The binder covered a surface of a bacterial cupin domain-containing protein made up of an acidic C-terminal helix, neighbouring strands with hydrophobic side chains, and polar loops. The binder itself was a helical minibinder of 77 residues. Every structure and binding call here came from computation rather than measurement.

Target sequence: MSNLQFHIEPGAWQMIKNDSFSYLMGYDFQMLGWDRQAQTIDFALRFDDKGGHCQRHRHLASTTVLVMEGEQHLTEIHSSGKTTSKKRIKGEYARSDGADQNPHMERGGPDGGVVFYSCYAPDGRLFELIDDDGTIIREVTFEDMIEAWEHYQEEVRA

Starting binder: MRSRASNRFYRRFVEDARKLAALKGKATPELLEALDEAERLLDEDAPNEVIREIVRKIEKAYGRPGLFSAIFFRYLR

Modelled complex:
């Protein structure tokens, strides 16, 4: 059995913001669906035009990315401390096969961005969240994201 | 009564906060006491507003606003 949403609902965005990082961290999140049997999960991020980033992370799962609106600006952080930059425009597709070598962080372009993600995680692991000094804060699992979204839905209804 | 999802969400926060505090050398008596209290409150099925209050206390004791969202992929407010 799968739990799917076939479109992005304008009113369903969960705002995620945190001012404890060395960079501006902020974006909106929306769960689109998951399938526990297939070990897949789909979600969307929305970035504003103020330069808010998602949290620094490294993908563990096979991850497909599609830029739906605006732009996705990506900064990859290498072990040397060197950074590299990449820009993906509307309609651009990208894929990580999982177990990324380097962590990265993303933000929107000058007009923000909306980015679709589809993950295949046969071992249940999606990505590592990483602190400013390179410490792995947490390994986020398939079930962790579902639990967080369900918790959010319950808080909104209350 | 807290749902299974909400309960597991908060328990993962406490578990991860404890691990991070140890890893960063920030496991002060004040912080450890707050973490222990959070576990007791969760065990007692305390209301969500009480749990949110102890979470804020943990964040203050750790010295890093937004620790909760830094550990979990979730909203603030």
């Amino acid at each position: 059995m799968s739990n799917l949403q076939f479109h992005i609902e304008p009113g369903a965005w969960q705002m995620i913001k945190n001012d404890s990082f060395s960079y501006l961290m902020g974006y909106d999140f929306q769960m689109l669906g998951w399938d526990r049997q297939a070990q897949t999960i789909d979600f969307a991020l929305r970035f504003d035009d103020k330069g808010g980033h998602c949290q620094r992370h490294r993908h563990l799962a096979s991850t497909t990315v599609l830029v739906m609106e605006g732009e996705q600006h990506l900064t990859e952080i290498h072990s040397s401390g060197k950074t590299t930059s990449k820009k993906r425009i509307k309609g651009e597709y990208a894929r990580s096969d999982g177990a990324d070598q380097n962590p990265h962080m993303e933000r929107g372009g000058p007009d923000g961005g909306v980015v679709f993600y589809s993950c295949y995680a046969p071992d249940g692991r999606l990505f590592e969240l990483i602190d400013d000094d390179g410490t792995i804060i947490r390994e986020v699992t398939f079930e962790d994201m579902i639990e967080a979204w369900e918790h959010y839905q319950e808080e909104v209804r209350a | 009564m807290r749902s299974r999802a909400s309960n597991r969400f908060y328990r993962r926060f406490v578990e991860d906060a404890r691990k991070l505090a140890a890893l960063k050398g920030k496991a002060t008596p004040e912080l450890l006491e707050a973490l222990d209290e959070a576990e007791r409150l969760l065990d007692e099925d305390a209301p969500n507003e009480v749990i949110r209050e102890i979470v804020r206390k943990i964040e203050k004791a750790y010295g890093r606003p937004g620790l909760f969202s830094a550990i979990f992929f979730r909203y603030l407010r």

At the start, the binder's first helix ran from target His151 and Glu154, past Arg138, to the loop carrying Asp131 and Asp133. Its C-terminal portion reached target Gln14, Asn18 and Ser20. Each mutant was made from the running best, initially this design, and compared with it.

## Mutant 1: S6A, I71Q

The predicted verdict on S6A with I71Q was greatly reduced binding. Without the serine hydroxyl, binder residue 6 still rested against target His151 but lost its hydrogen bonds to His151 and Glu154. Binder residue 71 went from grazing target Leu129 to grazing Ile16 and Asn18. The missing hydrogen bonds may have mattered, but neither mutation was tested alone.

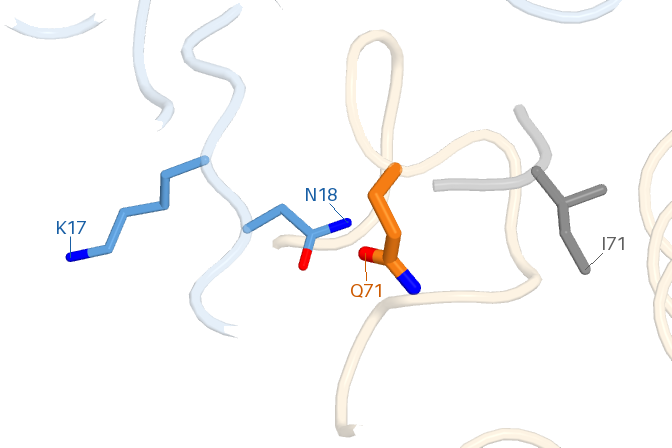
I71Q, with the old binder laid onto the new pose, the old side chain gray, the new one orange, and target Lys17 and Asn18 blue. Dashes in these pictures mark polar contacts in a single prediction; the description keeps to bonds found in a majority of the models.

## Mutant 2: Y10H, K24L

The computed call for Y10H with K24L was that binding was far down. Binder Tyr10 had leaned on target His151, while Lys24 had formed salt bridges with target Asp131 and Asp133 and a hydrogen bond to Thr135. A leucine side chain could supply neither kind of bond, though the mutant gave no reliable pose to inspect.

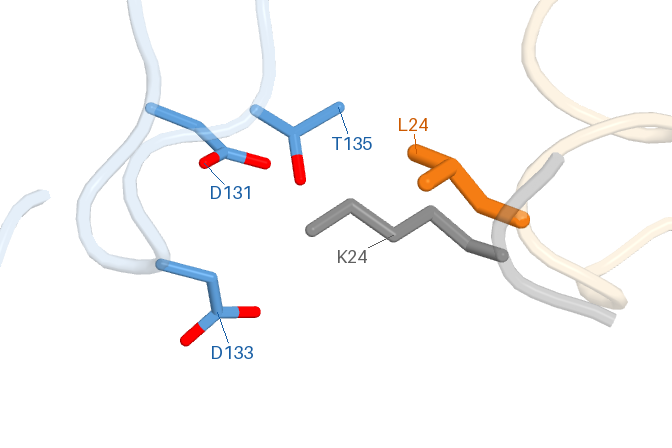
K24L, with target Asp131, Asp133 and Thr135.

## Mutant 3: F9P, F73E

Under F9P and F73E, modelled binding was much worse. Binder Phe9 had nestled against target Ala148 and His151, whereas Phe73 had only brushed target Ile16. The mutant could not be placed with confidence. Proline removed an aromatic ring and probably disturbed the first helix, but its share of the loss was not isolated.

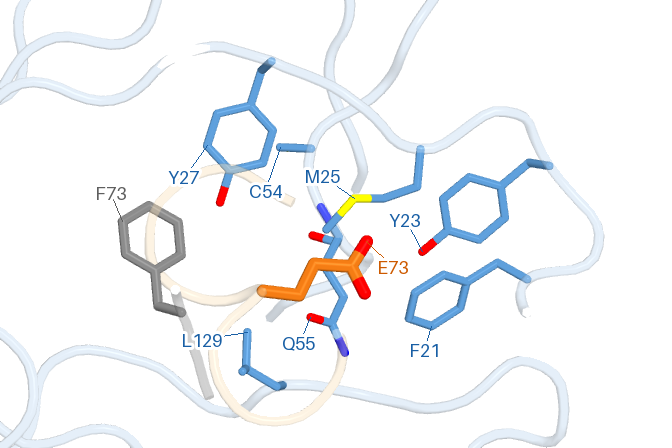
F73E laid onto the earlier pose, with target residues including Tyr27, Gln55 and Leu129.

## Mutant 4: R12K, R74Q

For the R12K, R74Q mutant, predicted affinity improved. Binder residue 12 traded its salt bridge with target Asp144 for packing against Asp144 and Arg138, still close to the latter's like charge. Binder Arg74 had skimmed target Ile16, whereas the shorter, neutral Gln74 settled against Ala148.

Nearby, binder Ile71 gained a backbone hydrogen bond to target Arg138, and Phe73 met target Phe127 and Leu129, suggesting a better seated C-terminal segment. Both mutations entered the running best.

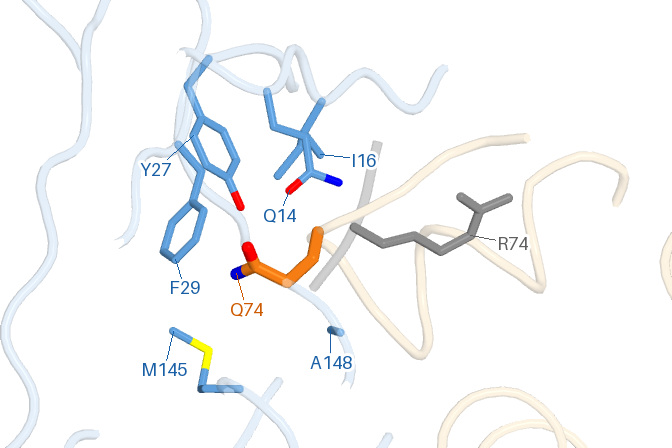
R74Q, with target residues including Gln14, Ile16 and Ala148.

## Mutant 5: F72M

With F72M, the complex was expected to form more readily. In the binder's fourth helix, Phe72 had lain against target Arg138, which methionine hardly reached. Far away, binder Ser3 gained a backbone hydrogen bond to target Glu154. A flexible side chain may have been easier to accommodate than the ring, but the contacts gave no clear explanation. F72M was carried forward.

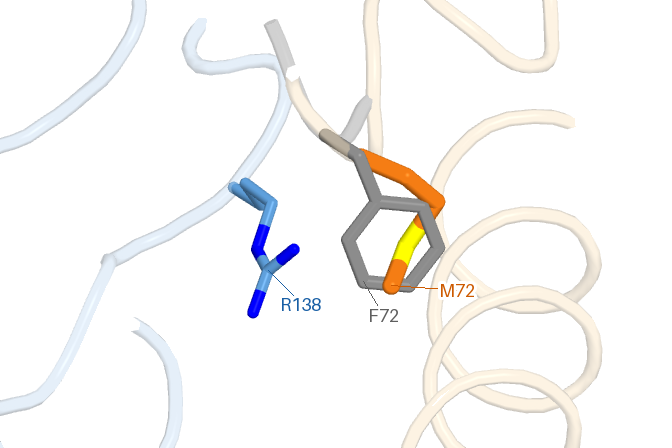
F72M, with target Arg138.

## Mutant 6: L20R

The verdict on L20R was sharply reduced predicted binding. In the binder's first helix, Arg20 kept leucine's contact with target Ile137 and added a salt bridge to Asp131, so the contacts alone did not explain the loss. Possibly a compact hydrophobic residue suited this spot better, with binder Lys24 and Arg64 already pairing with that aspartate.

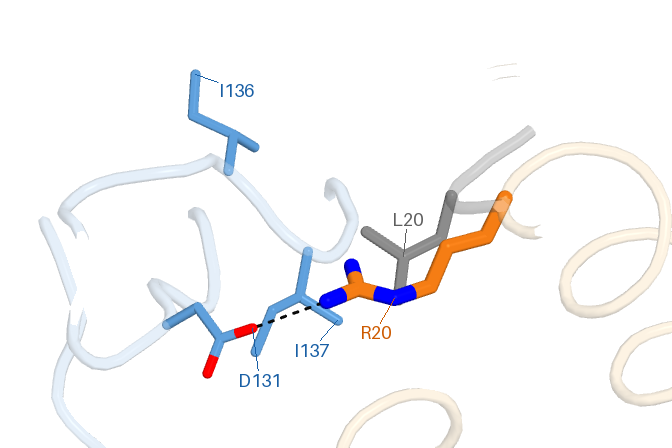
L20R, with target Asp131, Ile136 and Ile137.

## Mutant 7: K24N, F73V

For K24N with F73V, the prediction put binding far down. Short, neutral Asn24 on the binder lost the salt bridges to target Asp131 and Asp133. Binder Phe73 had by now been resting on target Val140 and Met145, but the smaller valine made only glancing contacts elsewhere. The pose shifted, and either loss could have contributed.

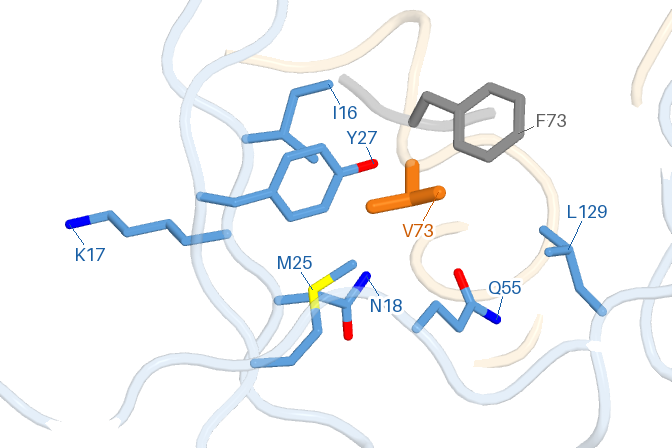
F73V, with target residues including Ile16, Asn18, Met25 and Gln55.

## Mutant 8: K12R, K24R

Under K12R and K24R, computed binding was far worse. The pose moved, taking binder residue 12 from target Arg138 to a salt bridge with Asp19, and binder residue 24 from the target's aspartate loop to a salt bridge with Glu155. Keeping both positive charges was evidently not enough to keep the arrangement.

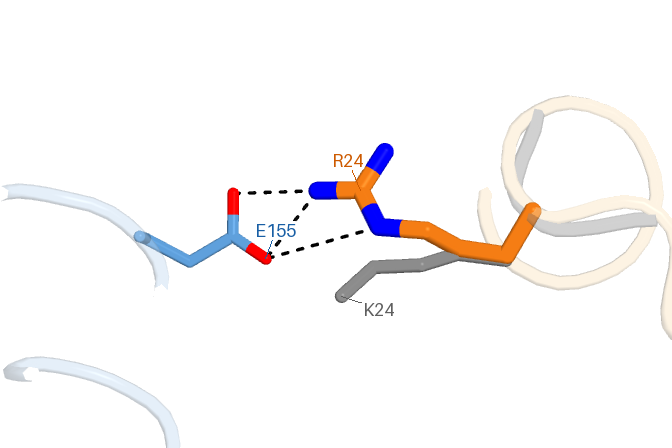
K24R and target Glu155, with the old binder laid onto the new pose.

## Mutant 9: A5V, Q74L

For the A5V, Q74L mutant, predicted affinity declined steeply. Binder Ala5 had sat at the fringe, near target Glu147 and Glu150. Binder Gln74 had contacted target Gln14 and Tyr152 and hydrogen-bonded to the backbone of Ala148. Leucine's inability to make that bond was a plausible cause, although no dependable pose emerged.

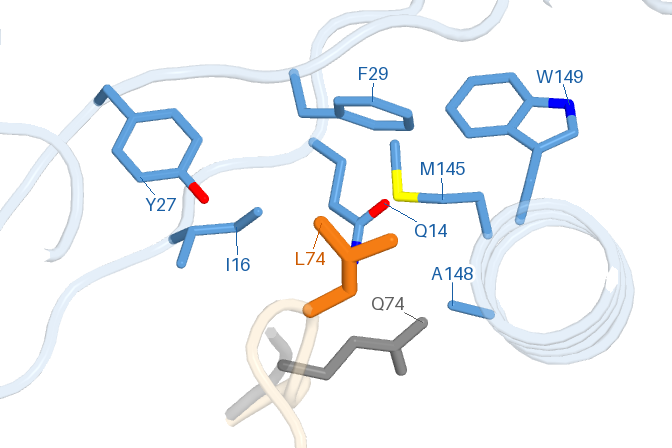
Q74L, with target residues including Gln14, Ala148 and Trp149.

## Mutant 10: L20P

With L20P, the complex was predicted to form much less readily. Binder Leu20 had covered target Ile137, whereas proline held no lasting contact and the binder adopted a different pose. Lacking a backbone amide hydrogen, proline probably disrupted the first helix as well as removing the hydrophobic contact.

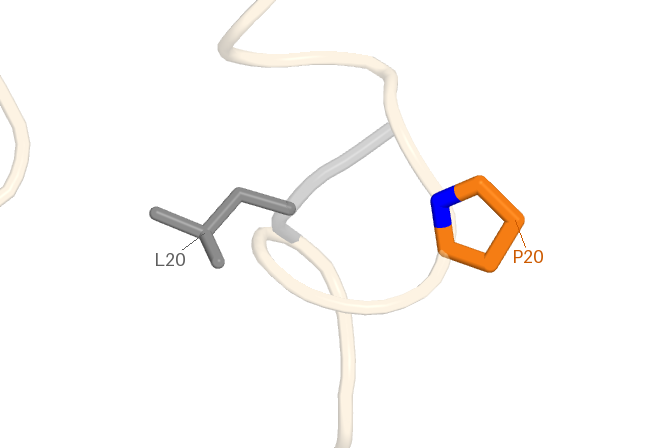
L20P, with the old binder laid onto the new pose and no target residue near enough to draw.

## Mutant 11: Y10S, Q74E

The modelled verdict on Y10S with Q74E was greatly reduced binding. Serine removed the binder ring that had touched target His151. Glutamate could not donate glutamine's hydrogen bond to the target's Ala148 backbone, and it would bring negative charge toward an acidic helix. With no trustworthy pose, both explanations remained inferences.

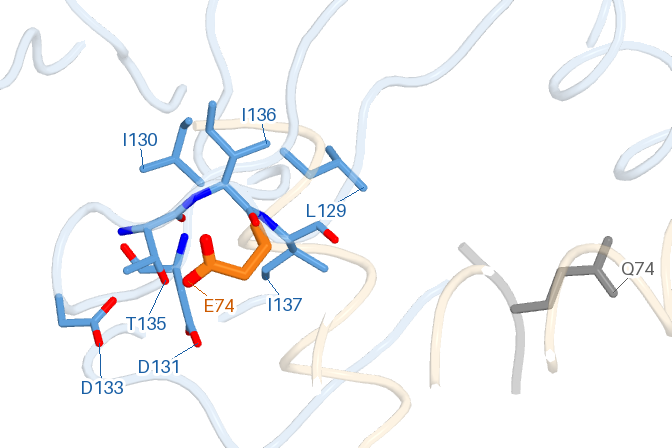
Q74E laid onto the earlier pose, with target residues including Leu129, Asp131 and Ile137.

## Mutant 12: R64L, G66E

The call for R64L with G66E was that predicted binding fell heavily. In a binder loop, Arg64 had bonded to target Ser20 and Asp131, and the Gly66 backbone to target Asn18. In the shifted pose, Leu64 found no stable partner and Glu66 lay against target Asp131. Attraction to that aspartate had probably given way to repulsion.

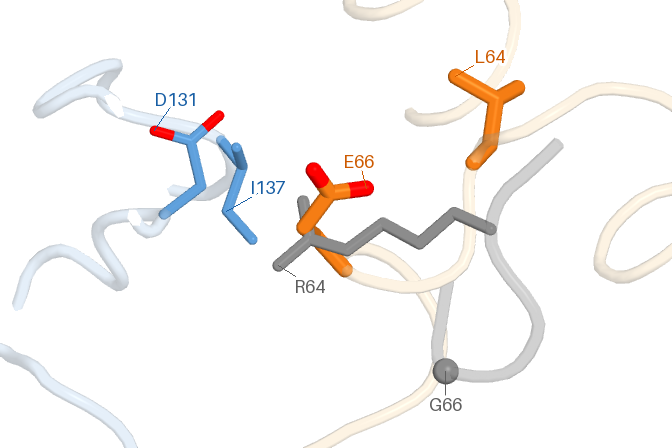
G66E and R64L with target Asp131 and Ile137, the old binder laid onto the new pose.

## Mutant 13: S6A, F9P

Under S6A and F9P, expected binding was far worse. Binder Ser6 had hydrogen-bonded to target His151, and Phe9 had pressed against target Ala148 and His151. Neither replacement kept a consistent contact, and binder Ser3 let go of target Glu154 as the pose shifted. The start of the first helix seemed to have lost its hold.

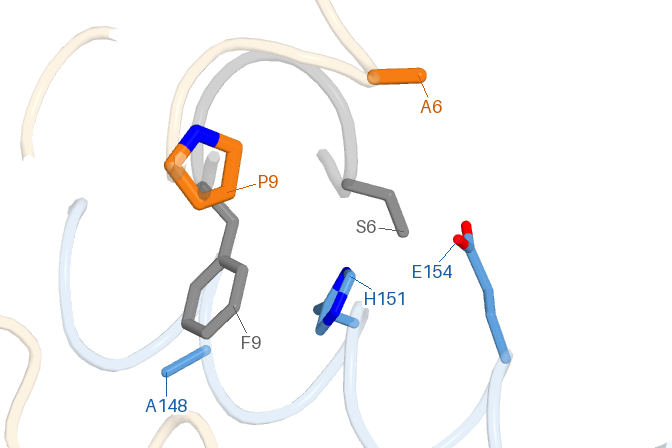
F9P and S6A, with target Ala148, His151 and Glu154.

## Mutant 14: G66Y, F73E

For the G66Y, F73E mutant, predicted affinity held roughly steady. Binder residue 66 exchanged its backbone hydrogen bond to target Asn18 for packing against Asp19 and Ser20. Binder residue 73 left target Val140 and Met145, but as glutamate it hydrogen-bonded to Tyr27 and touched Leu129. Gains may have offset losses, and neither mutation was kept.

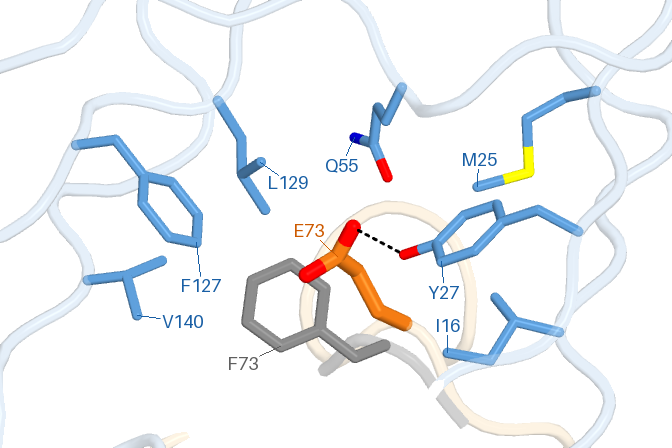
F73E, with target residues including Tyr27, Leu129 and Val140.

## Mutant 15: R77Y

With R77Y, the complex was expected to form about as readily. The binder's last residue gave up its salt bridge to target Glu155, while the new ring lay against both Glu155 and Tyr152. Aromatic packing apparently compensated for the charge pair, and the running best retained arginine.

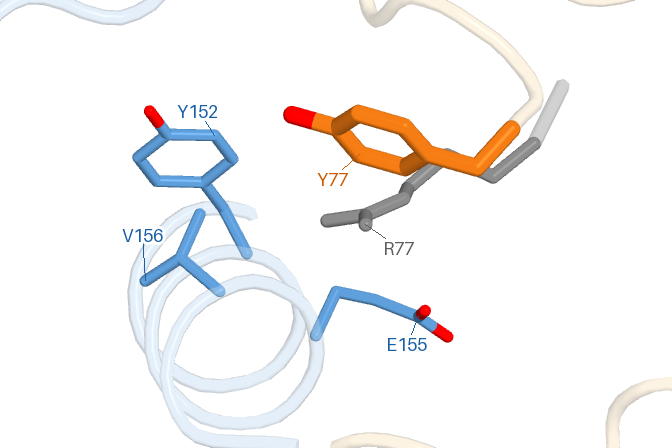
R77Y, with target Tyr152, Glu155 and Val156.

## Mutant 16: K24H

The computed verdict on K24H was greatly reduced binding. Binder Lys24 had engaged target Asp131, Asp133 and Thr135, but histidine, shorter and mostly uncharged, made no persistent contact. Binder Lys12 and Ala70 also lost their packing with target Arg138 and Phe21, respectively. This mutation isolated position 24 and suggested that the acidic loop needed lysine's particular reach and charge.

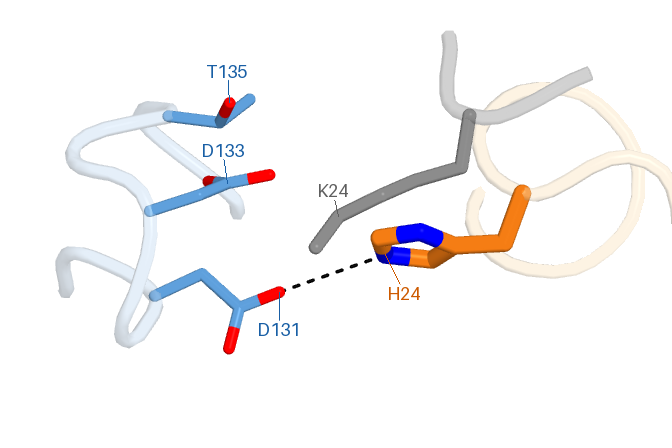
K24H, with target Asp131, Asp133 and Thr135.

## Mutant 17: S6K, R8Q

For S6K with R8Q, the prediction was that binding went down. Binder residue 6 stayed against target His151 but swapped that hydrogen bond for a salt bridge to Glu155. Binder Arg8 had paired with target Glu147, which the neutral glutamine scarcely reached. The new charge pair apparently did not repay these losses.

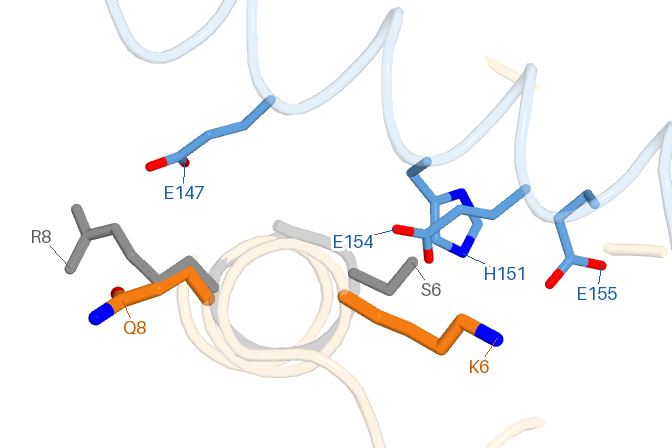
S6K and R8Q, with target Glu147, His151, Glu154 and Glu155.

## Mutant 18: Y75H, R77Y

Under Y75H and R77Y, modelled binding was essentially unaffected. In the binder's tail, Tyr75 had only brushed target Met15, whereas histidine hydrogen-bonded to the backbones of Met15 and Lys17 and contacted Ile16. Binder Tyr77 again traded the salt bridge with target Glu155 for contact with Tyr152. The added bonds brought no clear benefit, and the pair was not kept.

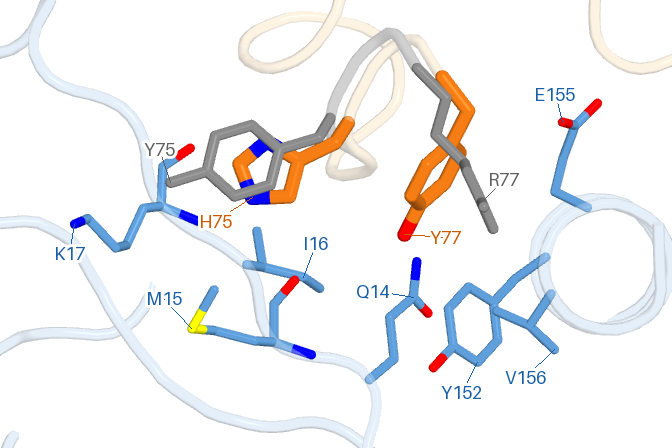
R77Y and Y75H, with target residues including Met15, Lys17, Tyr152 and Glu155.

## Mutant 19: D16Y, F73M

For the D16Y, F73M mutant, predicted affinity improved. In the binder's first helix, Tyr16 replaced a salt bridge to target Arg138 with packing, plausibly because an aromatic ring suits arginine's flat, charged end. Binder residue 73 moved from target Val140 and Met145 to Phe127, Leu129 and Val140, a hydrophobic patch that flexible methionine may have fitted better. Binder Gln74 also gained a hydrogen bond to target Gln14 and packing against Ala148. Both mutations were kept, with their separate contributions unknown.

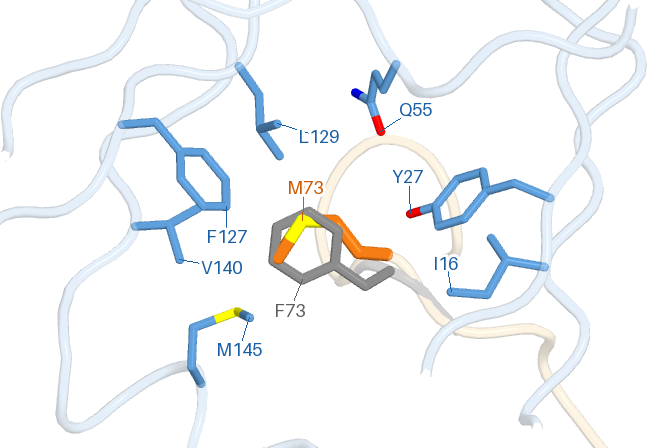
F73M, with target residues including Phe127, Leu129, Val140 and Met145.

## The overall best

Mutant 19 was the best design, with far better predicted binding than the start. It carried R12K, D16Y, F72M, F73M and R74Q.

Final binder: MRSRASNRFYRKFVEYARKLAALKGKATPELLEALDEAERLLDEDAPNEVIREIVRKIEKAYGRPGLFSAIMMQYLR

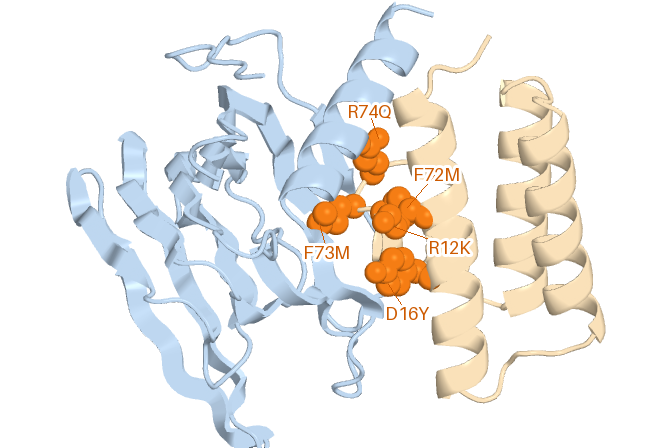
The final complex, with the target pale blue, the binder pale orange and side chains that differ from the start as orange spheres.

## What the target wanted

At the target's acidic loop, the predictions favored lysine at binder position 24, facing Asp131 and Asp133. Every mutant that replaced it fared much worse, even with arginine, though only histidine was tested alone. They also favored binder Leu20 against target Ile137 and, on paired evidence, binder Arg64 beside target Asp131.

Along the target helix, the favored binder residues were a small hydrogen-bonding Ser6 and aromatic Phe9 and Tyr10 around His151, a positive Arg8 at Glu147, and a neutral amide, Gln74, at Ala148. Across the target strands, they were methionine at 72 and, together, Tyr16 on Arg138 and Met73 in the hydrophobic patch. Of these, only position 72 was isolated. Position 73 tolerated glutamate in one pairing, and positions 75 and 77 accepted the changes tried.

The predictions argued against proline in the binder's first helix, arginine at 20, an acid facing target Asp131, and loss of the amide at 74. An added salt bridge was no guarantee of better predicted binding, and two of the improved mutants gave one up while gaining packing.